Designing an antibody Fv against TfoX

The site on the competence protein TfoX from Anaerolineales poses a mixed chemical problem: hydrophobic side chains lie among acidic ones, on helices and loops. A binder has to cover the greasy surface while leaving carboxylates and backbone groups with either water or a new partner. Every structure and outcome here is computed, and none rests on a binding measurement.

Target, possibly one domain of the protein: MAFLCSNMADSEPNSLLELGPKSTVWLADIGIQTHRELEEMGIVPAYCLLKAQGYPVSLNLLYALYGALHGIPWNKVPPEVKEQLQAEVEGFHFG

Starting Fv: VH: QVQLQQSGAELVRPGTSVKISCKASGYSFSLPYAGWVKQRPGHGLEWIGDIFPLKGKTNYNEKFKGKATLTADTSSSTAYMQLSSLTSEDSAVYFCATVAAKDQYWGQGTTLTVSS VL: DIQMTQSSSSFSVSLGDRTTITCKASEDIKNKLAWFQQKPGNAPRLLISGTSLLQTGVPSRFSGSGSGKDYTLSITSLQTEDVATYYCQQYYTLPVTFGGGTKLEIK

The two are predicted to dock like this:
């Protein structure tokens, strides 16, 4: 029972495990553990929160966050989406 | 819907301290960021500093080091700002702010009056 | 610290007209410039970040431009709800600093 329950909980659709172990730990450090939480935070705010706290983020992470919410690999993110995400990061503003 | 609710107006004597709270609701997660801004009539807006509550990282405007102390309680999704050694120059409206999705969210402001 | 200067403290403008509000930084801020709107009794509202990136829900009659040290907020077809004080802010370097504000009034 405990073995099966643990495995089922880890694979639920609202899990961010597809992002890989580093990214999952980093997102947990800003309070994000599920797809719903990432969607509520927003991809760009989540990326910028990690960057502001000194995590070694890259643009590939930004695209991977998009891909995690949209069910696509980061390298399949359309070029126009990549450009929009970069522009939003450039203009992002903490209060 | 995300909301930031600040503690109520304060009337205090010089030389004392005050602690202003900023509570977030409408998230499914704890408050990820709180920025603090001071506004005095005729003096515009001044950035005090910010905090990232989960790891406790803070940044302060040098003008407010020793004056302001930023803390947070992640279990209650609440950020705090303590102002110490109060003078009439500390009389102002104080705002907290955070980010989520495609917007910023601001508290309603807390009016502090320091009266001798 | 980077000083932000808004040369006009107030304007009076007719409904439907275009107005511009200027902001000058004491050094190059690399387009890390924001515009805020504040109405009496309210918190500031972010209108524009990154010089020209319009925030969600902000009417398209607002626009921003500039580079280096010199930045502008434009409001076309002024509406009654645009009566407010407007602040620029640089967020290129800490501490974040604001301009002194420009109060916009209707004639």
């Amino acid at each position: 029972m405990a073995f099966l329950c643990s495995n089922m909980a880890d694979s639920e659709p609202n899990s961010l495990l597809e992002l890989g172990p580093k990214s999952t730990v980093w997102l947990a450090d800003i309070g994000i553990q599920t797809h719903r939480e990432l969607e509520e935070m927003g991809i760009v705010p989540a990326y910028c929160l990690l960057k502001a706290q000194g995590y070694p983020v890259s643009l590939n992470l930004l695209y991977a966050l998009y891909g995690a919410l949209h069910g696509i690999p980061w390298n399949k993110v359309p070029p126009e989406v990549k450009e929009q995400l970069q522009a939003e990061v450039e203009g992002f503003h903490f209060g | 819907q995300v909301q930031l609710q600040q503690s109520g107006a304060e009337l205090v004597r010089p030389g004392t301290s005050v602690k202003i709270s900023c509570k977030a609701s409408g998230y499914s997660f704890s408050l990820p960021y709180a920025g603090w801004v001071k506004q005095r009539p005729g003096h515009g807006l001044e950035w005090i500093g910010d905090i990232f509550p989960l790891k406790g990282k803070t940044n302060y405007n040098e003008k407010f080091k020793g004056k302001a102390t930023l803390t947070a309680d992640t279990s209650s999704s609440t950020a705090y700002m303590q102002l110490s050694s109060l003078t009439s120059e500390d009389s102002a409206v104080y705002f907290c702010a955070t980010v989520a999705a495609k917007d910023q969210y601001w508290g309603q402001g807390t009016t502090l009056t320091v009266s001798s | 610290d980077i000083q932000m200067t808004q040369s006009s403290s107030s304007f009076s403008v007719s409904l439907g007209d275009r107005t511009t509000i200027t902001c000058k930084a004491s050094e190059d801020i690399k387009n890390k410039l924001a515009w805020f709107q504040q109405k009496p009794g309210n918190a500031p509202r972010l209108l524009i970040s990154g010089t020209s990136l319009l925030q969600t829900g902000v009417p398209s009659r607002f626009s921003g431009s500039g580079s280096g040290k010199d930045y502008t907020l434009s409001i076309t077809s002024l509406q009654t709800e645009d009566v407010a004080t407007y602040y620029c802010q640089q967020y290129y370097t800490l501490p974040v600093t604001f301009g002194g504000g420009t109060k916009l009034e209707i004639k």

Numbering runs sequentially along each chain rather than following an antibody scheme. Each candidate is made from, and compared with, the best design so far, called the working design.

1. Heavy-chain p.Tyr33Trp and p.Leu54Pro replace a tyrosine resting on target Phe94 and a leucine against target Asp29 and Ile30. The pair is predicted to impair binding and is dropped. Both new residues keep those contacts, and the tryptophan also reaches target Gly95. However, heavy-chain Phe29 loses target Ile32, and heavy-chain Gln104 loses its hydrogen bond to the target His93 backbone, suggesting a cost paid elsewhere in the interface.

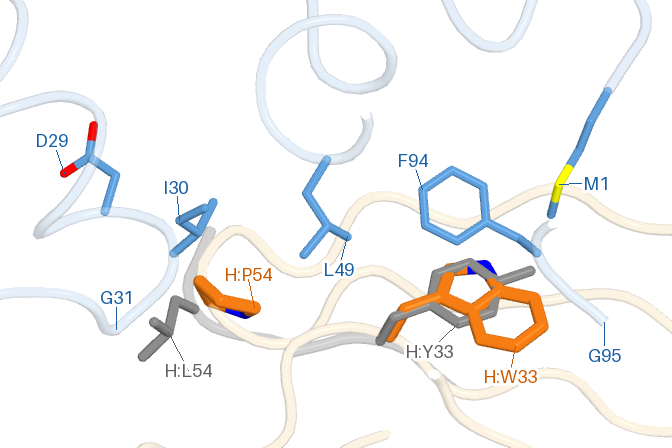
Heavy-chain p.Tyr33Trp and p.Leu54Pro, with old side chains gray, new ones orange, and target residues including Asp29, Ile30 and Phe94 blue. Here and below, any dashes link polar atoms that lie close in one sampled model; the description keeps to bonds found in a majority of the models.

2. Heavy-chain p.Tyr33Ile and p.Phe52Arg change two rings that touch target Phe94; the phenylalanine also meets target Leu49, Ala52 and Gln53. This is expected to hurt badly, and the working design stands. No reliable pose emerges, so it is only an inference that this largely nonpolar patch resists a charge or needs the rings.

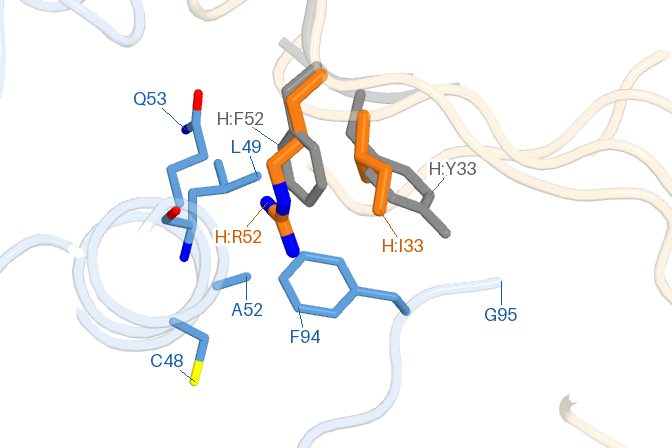
Heavy-chain p.Phe52Arg and p.Tyr33Ile overlaid on the earlier pose, near target Leu49, Ala52 and Phe94.

3. Heavy-chain p.Phe29Lys replaces a ring lying across target Ile32, Glu37, Glu40 and Met41, while heavy-chain p.Ala101Phe alters a residue whose backbone bonds to those of Glu40 and Met41. The candidate is predicted to impair binding greatly and is discarded. Lysine forms a salt bridge with target Glu37 but abandons the ring's other partners, probably a poor trade. The new phenylalanine touches target Glu40, but the Met41 bond goes, as does the backbone bond from heavy-chain Ser28 to target Glu40.

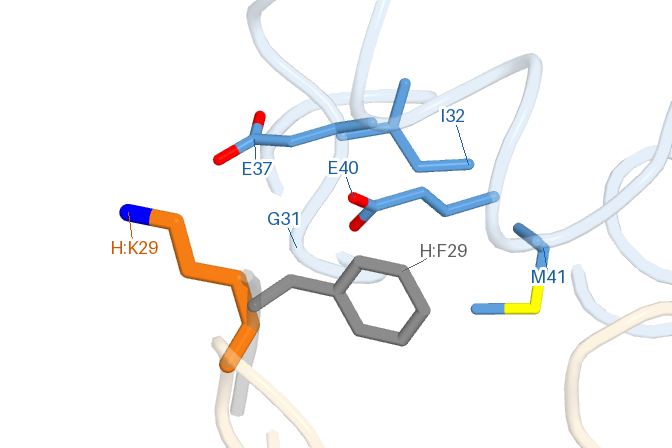
Heavy-chain p.Phe29Lys beside target Ile32, Glu37, Glu40 and Met41.

4. Heavy-chain p.Ser28Phe and p.Pro32Arg replace a serine hydrogen-bonded to target Glu40 and a proline seated on target Met41 and Leu49. Together they are expected to hurt severely, and neither is kept. The complex cannot be placed with confidence. Losing the hydroxyl or putting a long cation on hydrophobic surface could each be responsible.

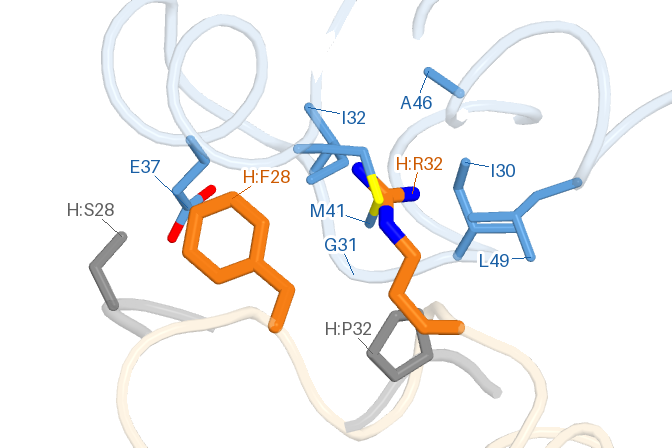
Heavy-chain p.Pro32Arg and p.Ser28Phe overlaid on the earlier pose, near target Glu37, Met41 and Leu49.

5. Heavy-chain p.Tyr33Phe and p.Ala101Ser revisit the ring on target Phe94 and the backbone pairing with target Glu40 and Met41. They are predicted to impair binding and are set aside. Phenylalanine adds target Gly95, but serine keeps only the Met41 bond. The target Ile32 contact and His93 backbone bond disappear as in candidate 1, which may explain the similar result.

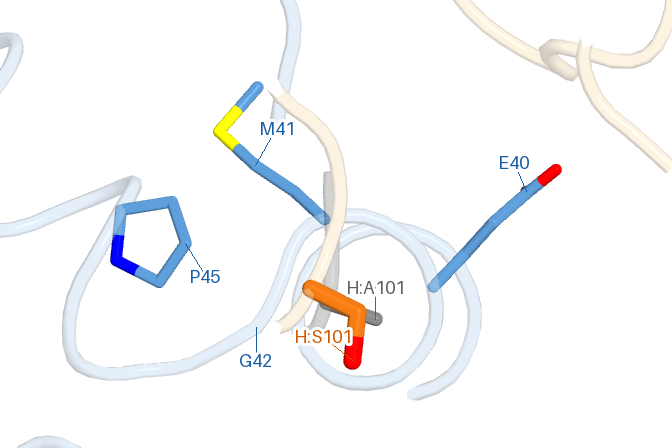
Heavy-chain p.Ala101Ser beside target Glu40 and Met41.

6. Heavy-chain p.Leu54Asn and p.Gln104Arg change the leucine on target Asp29 and Ile30 and a glutamine bonded to both backbone and side chain of target His93. This is predicted to improve binding and becomes the working design. Asparagine hydrogen-bonds to target Gln53 and the Asp29 backbone, apparently suiting this polar edge. Arginine keeps the His93 backbone bond and lies against target Phe92 and Gly95, while heavy-chain Trp106 gains a bond to the target Gly95 backbone. Either edit could carry the gain.

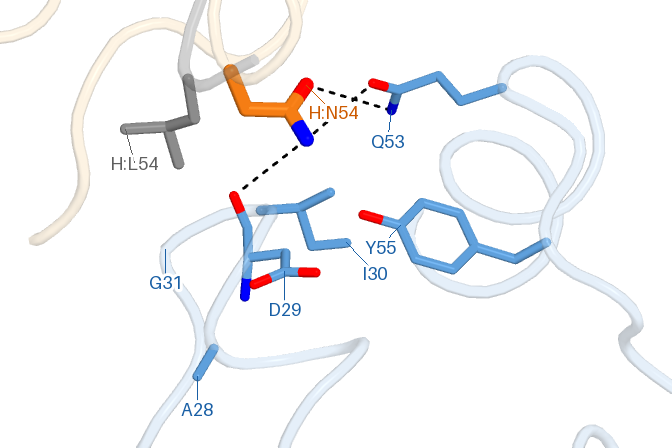
Heavy-chain p.Leu54Asn beside target Asp29, Ile30 and Gln53.

7. Heavy-chain p.Ala101Lys replaces the alanine paired with target Glu40 and Met41, and heavy-chain p.Arg104Gln reverts the arginine along target Phe92, His93 and Gly95. The combination is expected to hurt and is not retained. Lysine touches Glu40 but bonds only to Met41, and glutamine holds just the His93 backbone. Losing the arginine's packing may contribute, as may the lost bond between heavy-chain Asn54 and target Gln53.

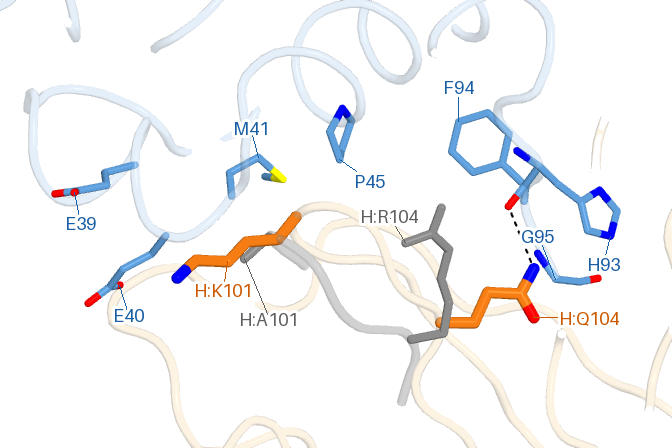
Heavy-chain p.Ala101Lys and p.Arg104Gln with target Glu40, Met41, His93 and Gly95.

8. Heavy-chain p.Thr98Tyr changes a residue that grazes target Phe94, and heavy-chain p.Ala101Asp again changes the partner of target Glu40 and Met41. These edits are predicted to impair binding sharply and are dropped. Tyrosine finds no lasting contact. Aspartate sits on target Met41 and Gly42 without the Glu40 bond, and nearby glutamates plausibly repel it. Heavy-chain Trp106 also loses its bond to target Gly95.

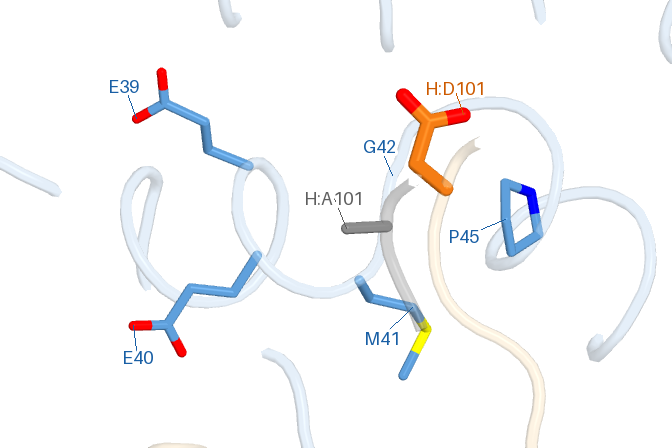
Heavy-chain p.Ala101Asp beside target Glu39, Glu40, Met41 and Gly42.

9. Light-chain p.Ala34Ser and p.Leu53Gln replace an alanine just brushing target His93 and a leucine against target Glu88. Predicted binding is essentially unchanged, so the working design stays. Serine hydrogen-bonds to His93 and glutamine to the target Ala87 backbone, but lost heavy-chain contacts with target Pro45 and Gly95 may cancel the benefit.

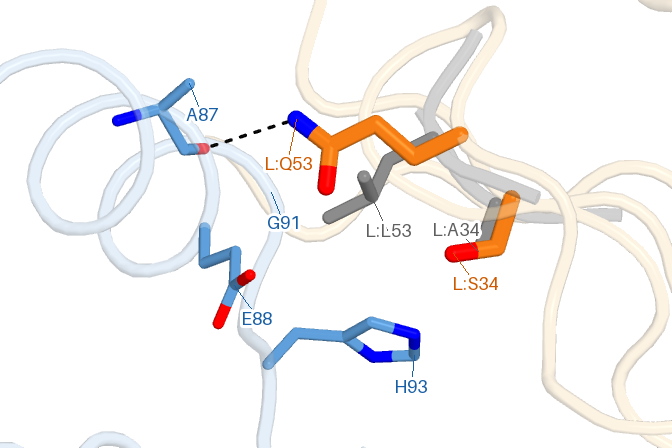
Light-chain p.Leu53Gln and p.Ala34Ser with target Ala87, Glu88 and His93.

10. Light-chain p.Val96Tyr enlarges a residue with no persistent target contact. It is expected to help and is carried forward. The tyrosine makes no stable contact here either; heavy-chain Trp106 gains packing against target Gly95, while light-chain Gln89 loses packing against target His93. The gain belongs to this edit, but the contacts do not clearly explain it.

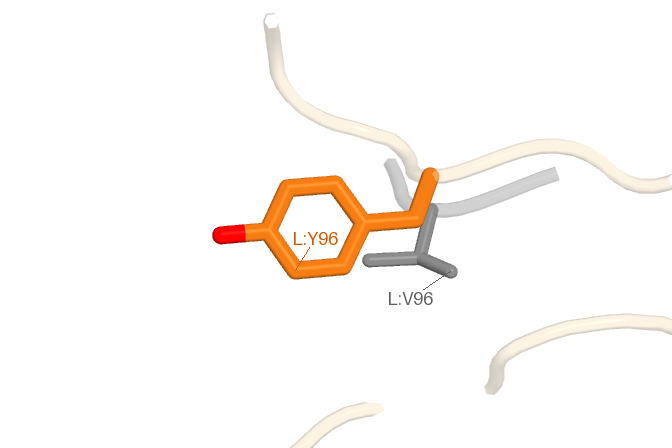
Light-chain p.Val96Tyr, with no target residue near enough to draw.

11. Heavy-chain p.Pro32Arg replaces the proline on target Met41 and Leu49, and light-chain p.Tyr91Val replaces a tyrosine that touches target His93 and bonds to the target Gly91 backbone. The candidate is expected to hurt greatly and is discarded. It yields no trustworthy pose. Suspicion falls on the arginine shared with candidate 4, although neither candidate isolates it.

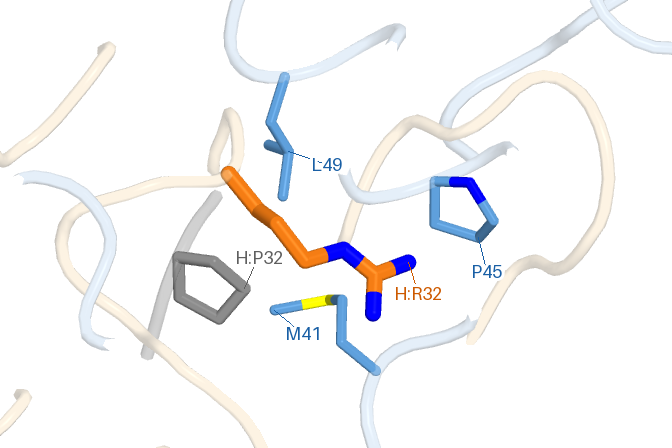
Heavy-chain p.Pro32Arg overlaid on the earlier pose, near target Met41, Pro45 and Leu49.

12. Heavy-chain p.Ala101Lys changes the alanine now backbone-bonded to target Glu40, and light-chain p.Tyr91Gly removes the ring beside target Gly91 and His93. The pair is predicted to improve binding, and both edits join the working design. Lysine bonds to the target Glu39 backbone and lies along target Gly42 and Pro45. Glycine hardly reaches His93, but heavy-chain Tyr33 and Trp47 now engage target Gly95, while heavy-chain Arg104 loses its packing. Since the same lysine appeared in candidate 7, context seems to matter; perhaps removing the ring lets the target's tail settle differently.

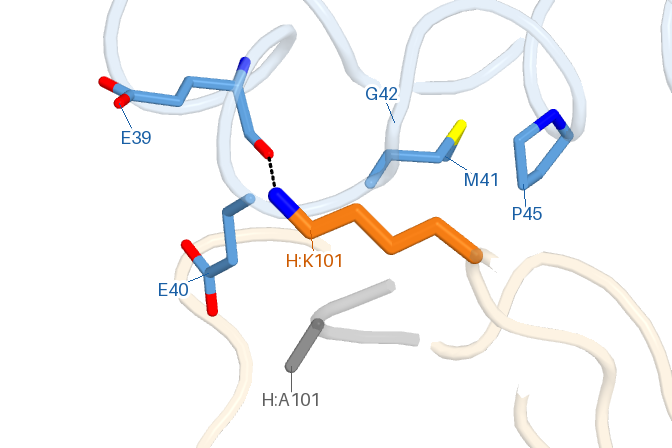
Heavy-chain p.Ala101Lys, with the old binder overlaid on the new pose, near target Glu39, Gly42 and Pro45.

13. Light-chain p.Leu53Phe replaces a leucine now resting on target Gly91. It is expected to make little difference and is not adopted. The ring finds no consistent partner, suggesting, with candidate 9, that this position contributes little.

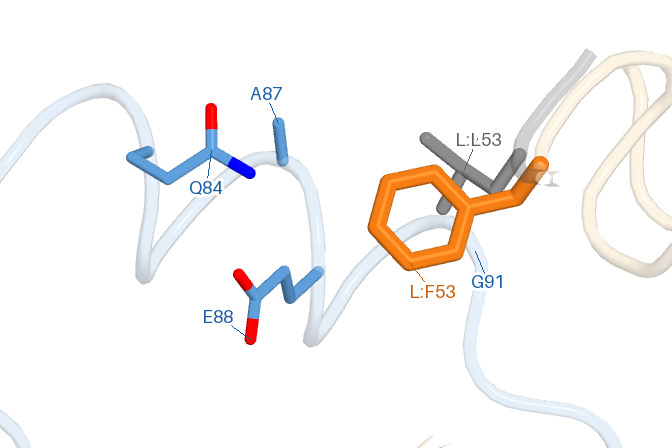
Light-chain p.Leu53Phe near target Ala87, Glu88 and Gly91.

14. Heavy-chain p.Val99Ala shortens a side chain lying among target Leu49, Phe92 and Phe94. This is predicted to impair binding, so valine stays. Alanine reaches only Phe92, probably leaving the hydrophobic cluster underfilled. Heavy-chain Lys102 also loses its salt bridge to target Glu88, although heavy-chain Lys55 gains one to target Asp29.

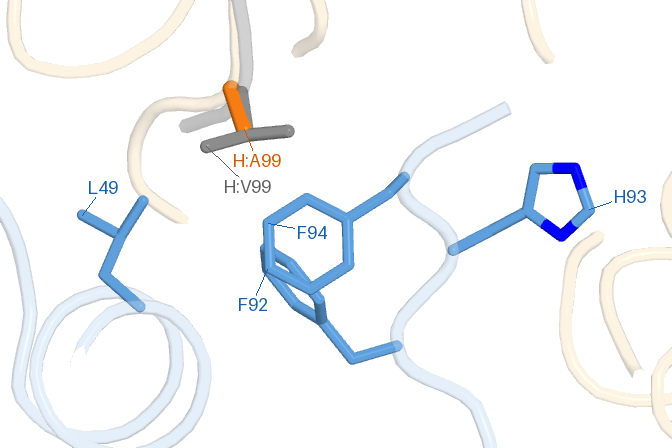
Heavy-chain p.Val99Ala among target Leu49, Phe92 and Phe94.

15. Heavy-chain p.Asn54Tyr replaces the asparagine bonded to target Asp29 and Gln53, and light-chain p.Gly91Phe puts a ring where glycine scarcely meets target His93. The edits are expected to hurt and are left out. Tyrosine covers target Asp29, Ile30 and Gly31 without the hydrogen bonds. Phenylalanine contacts His93, while heavy-chain Tyr33 loses its bond to target Gly95. Lost polar pairing and renewed crowding are both plausible causes.

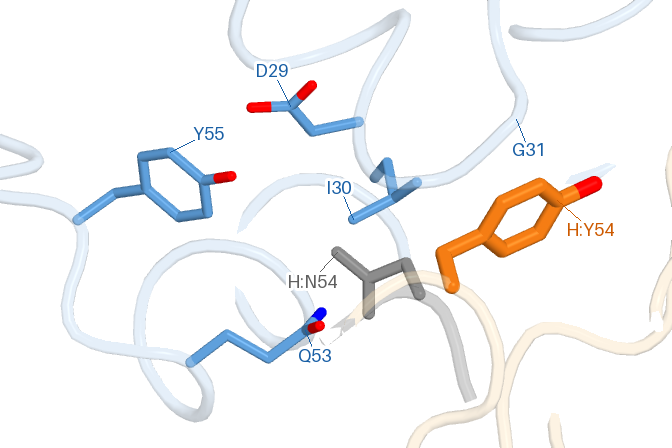
Heavy-chain p.Asn54Tyr beside target Asp29, Ile30, Gly31 and Gln53.

The best design overall is candidate 12, carrying heavy-chain p.Leu54Asn, p.Ala101Lys and p.Gln104Arg with light-chain p.Tyr91Gly and p.Val96Tyr. It is predicted to bind far better than the starting Fv, and its interface is modelled with confidence.

Final Fv: VH: QVQLQQSGAELVRPGTSVKISCKASGYSFSLPYAGWVKQRPGHGLEWIGDIFPNKGKTNYNEKFKGKATLTADTSSSTAYMQLSSLTSEDSAVYFCATVAKKDRYWGQGTTLTVSS VL: DIQMTQSSSSFSVSLGDRTTITCKASEDIKNKLAWFQQKPGNAPRLLISGTSLLQTGVPSRFSGSGSGKDYTLSITSLQTEDVATYYCQQGYTLPYTFGGGTKLEIK

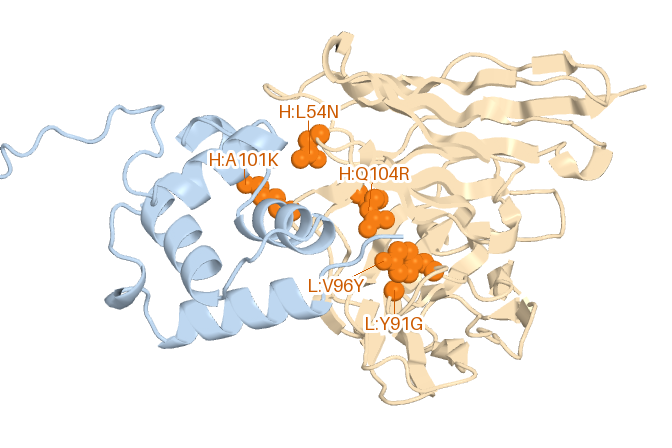
The whole final complex, with the target pale blue, the binder pale orange and side chains that differ from the start as orange spheres.

The predictions favor a hydrophobic center built from the heavy chain: Phe29 and Pro32 over target Met41, and heavy-chain Tyr33, Phe52 and Val99 around target Leu49 and Phe94. Of these, only the valine's contribution is isolated. They also favor tyrosine at light-chain 96, which in the final model meets target Phe94 and Gly95.

Around that center, they favor polar side chains that reach target backbone: heavy-chain Asn54 for target Asp29, heavy-chain Arg104 for target His93, and heavy-chain Lys101 for target Glu39, the last in company with glycine at light-chain 91. Heavy-chain Ser28 bonds to target Glu40, while heavy-chain Lys102 and light-chain Lys32 pair with target Glu88 and Glu90. The predictions argue against shrinking heavy-chain Val99 and, on the weaker evidence of paired edits, against replacing heavy-chain Tyr33, placing cations at heavy-chain 29, 32 or 52, or putting an acid at heavy-chain 101.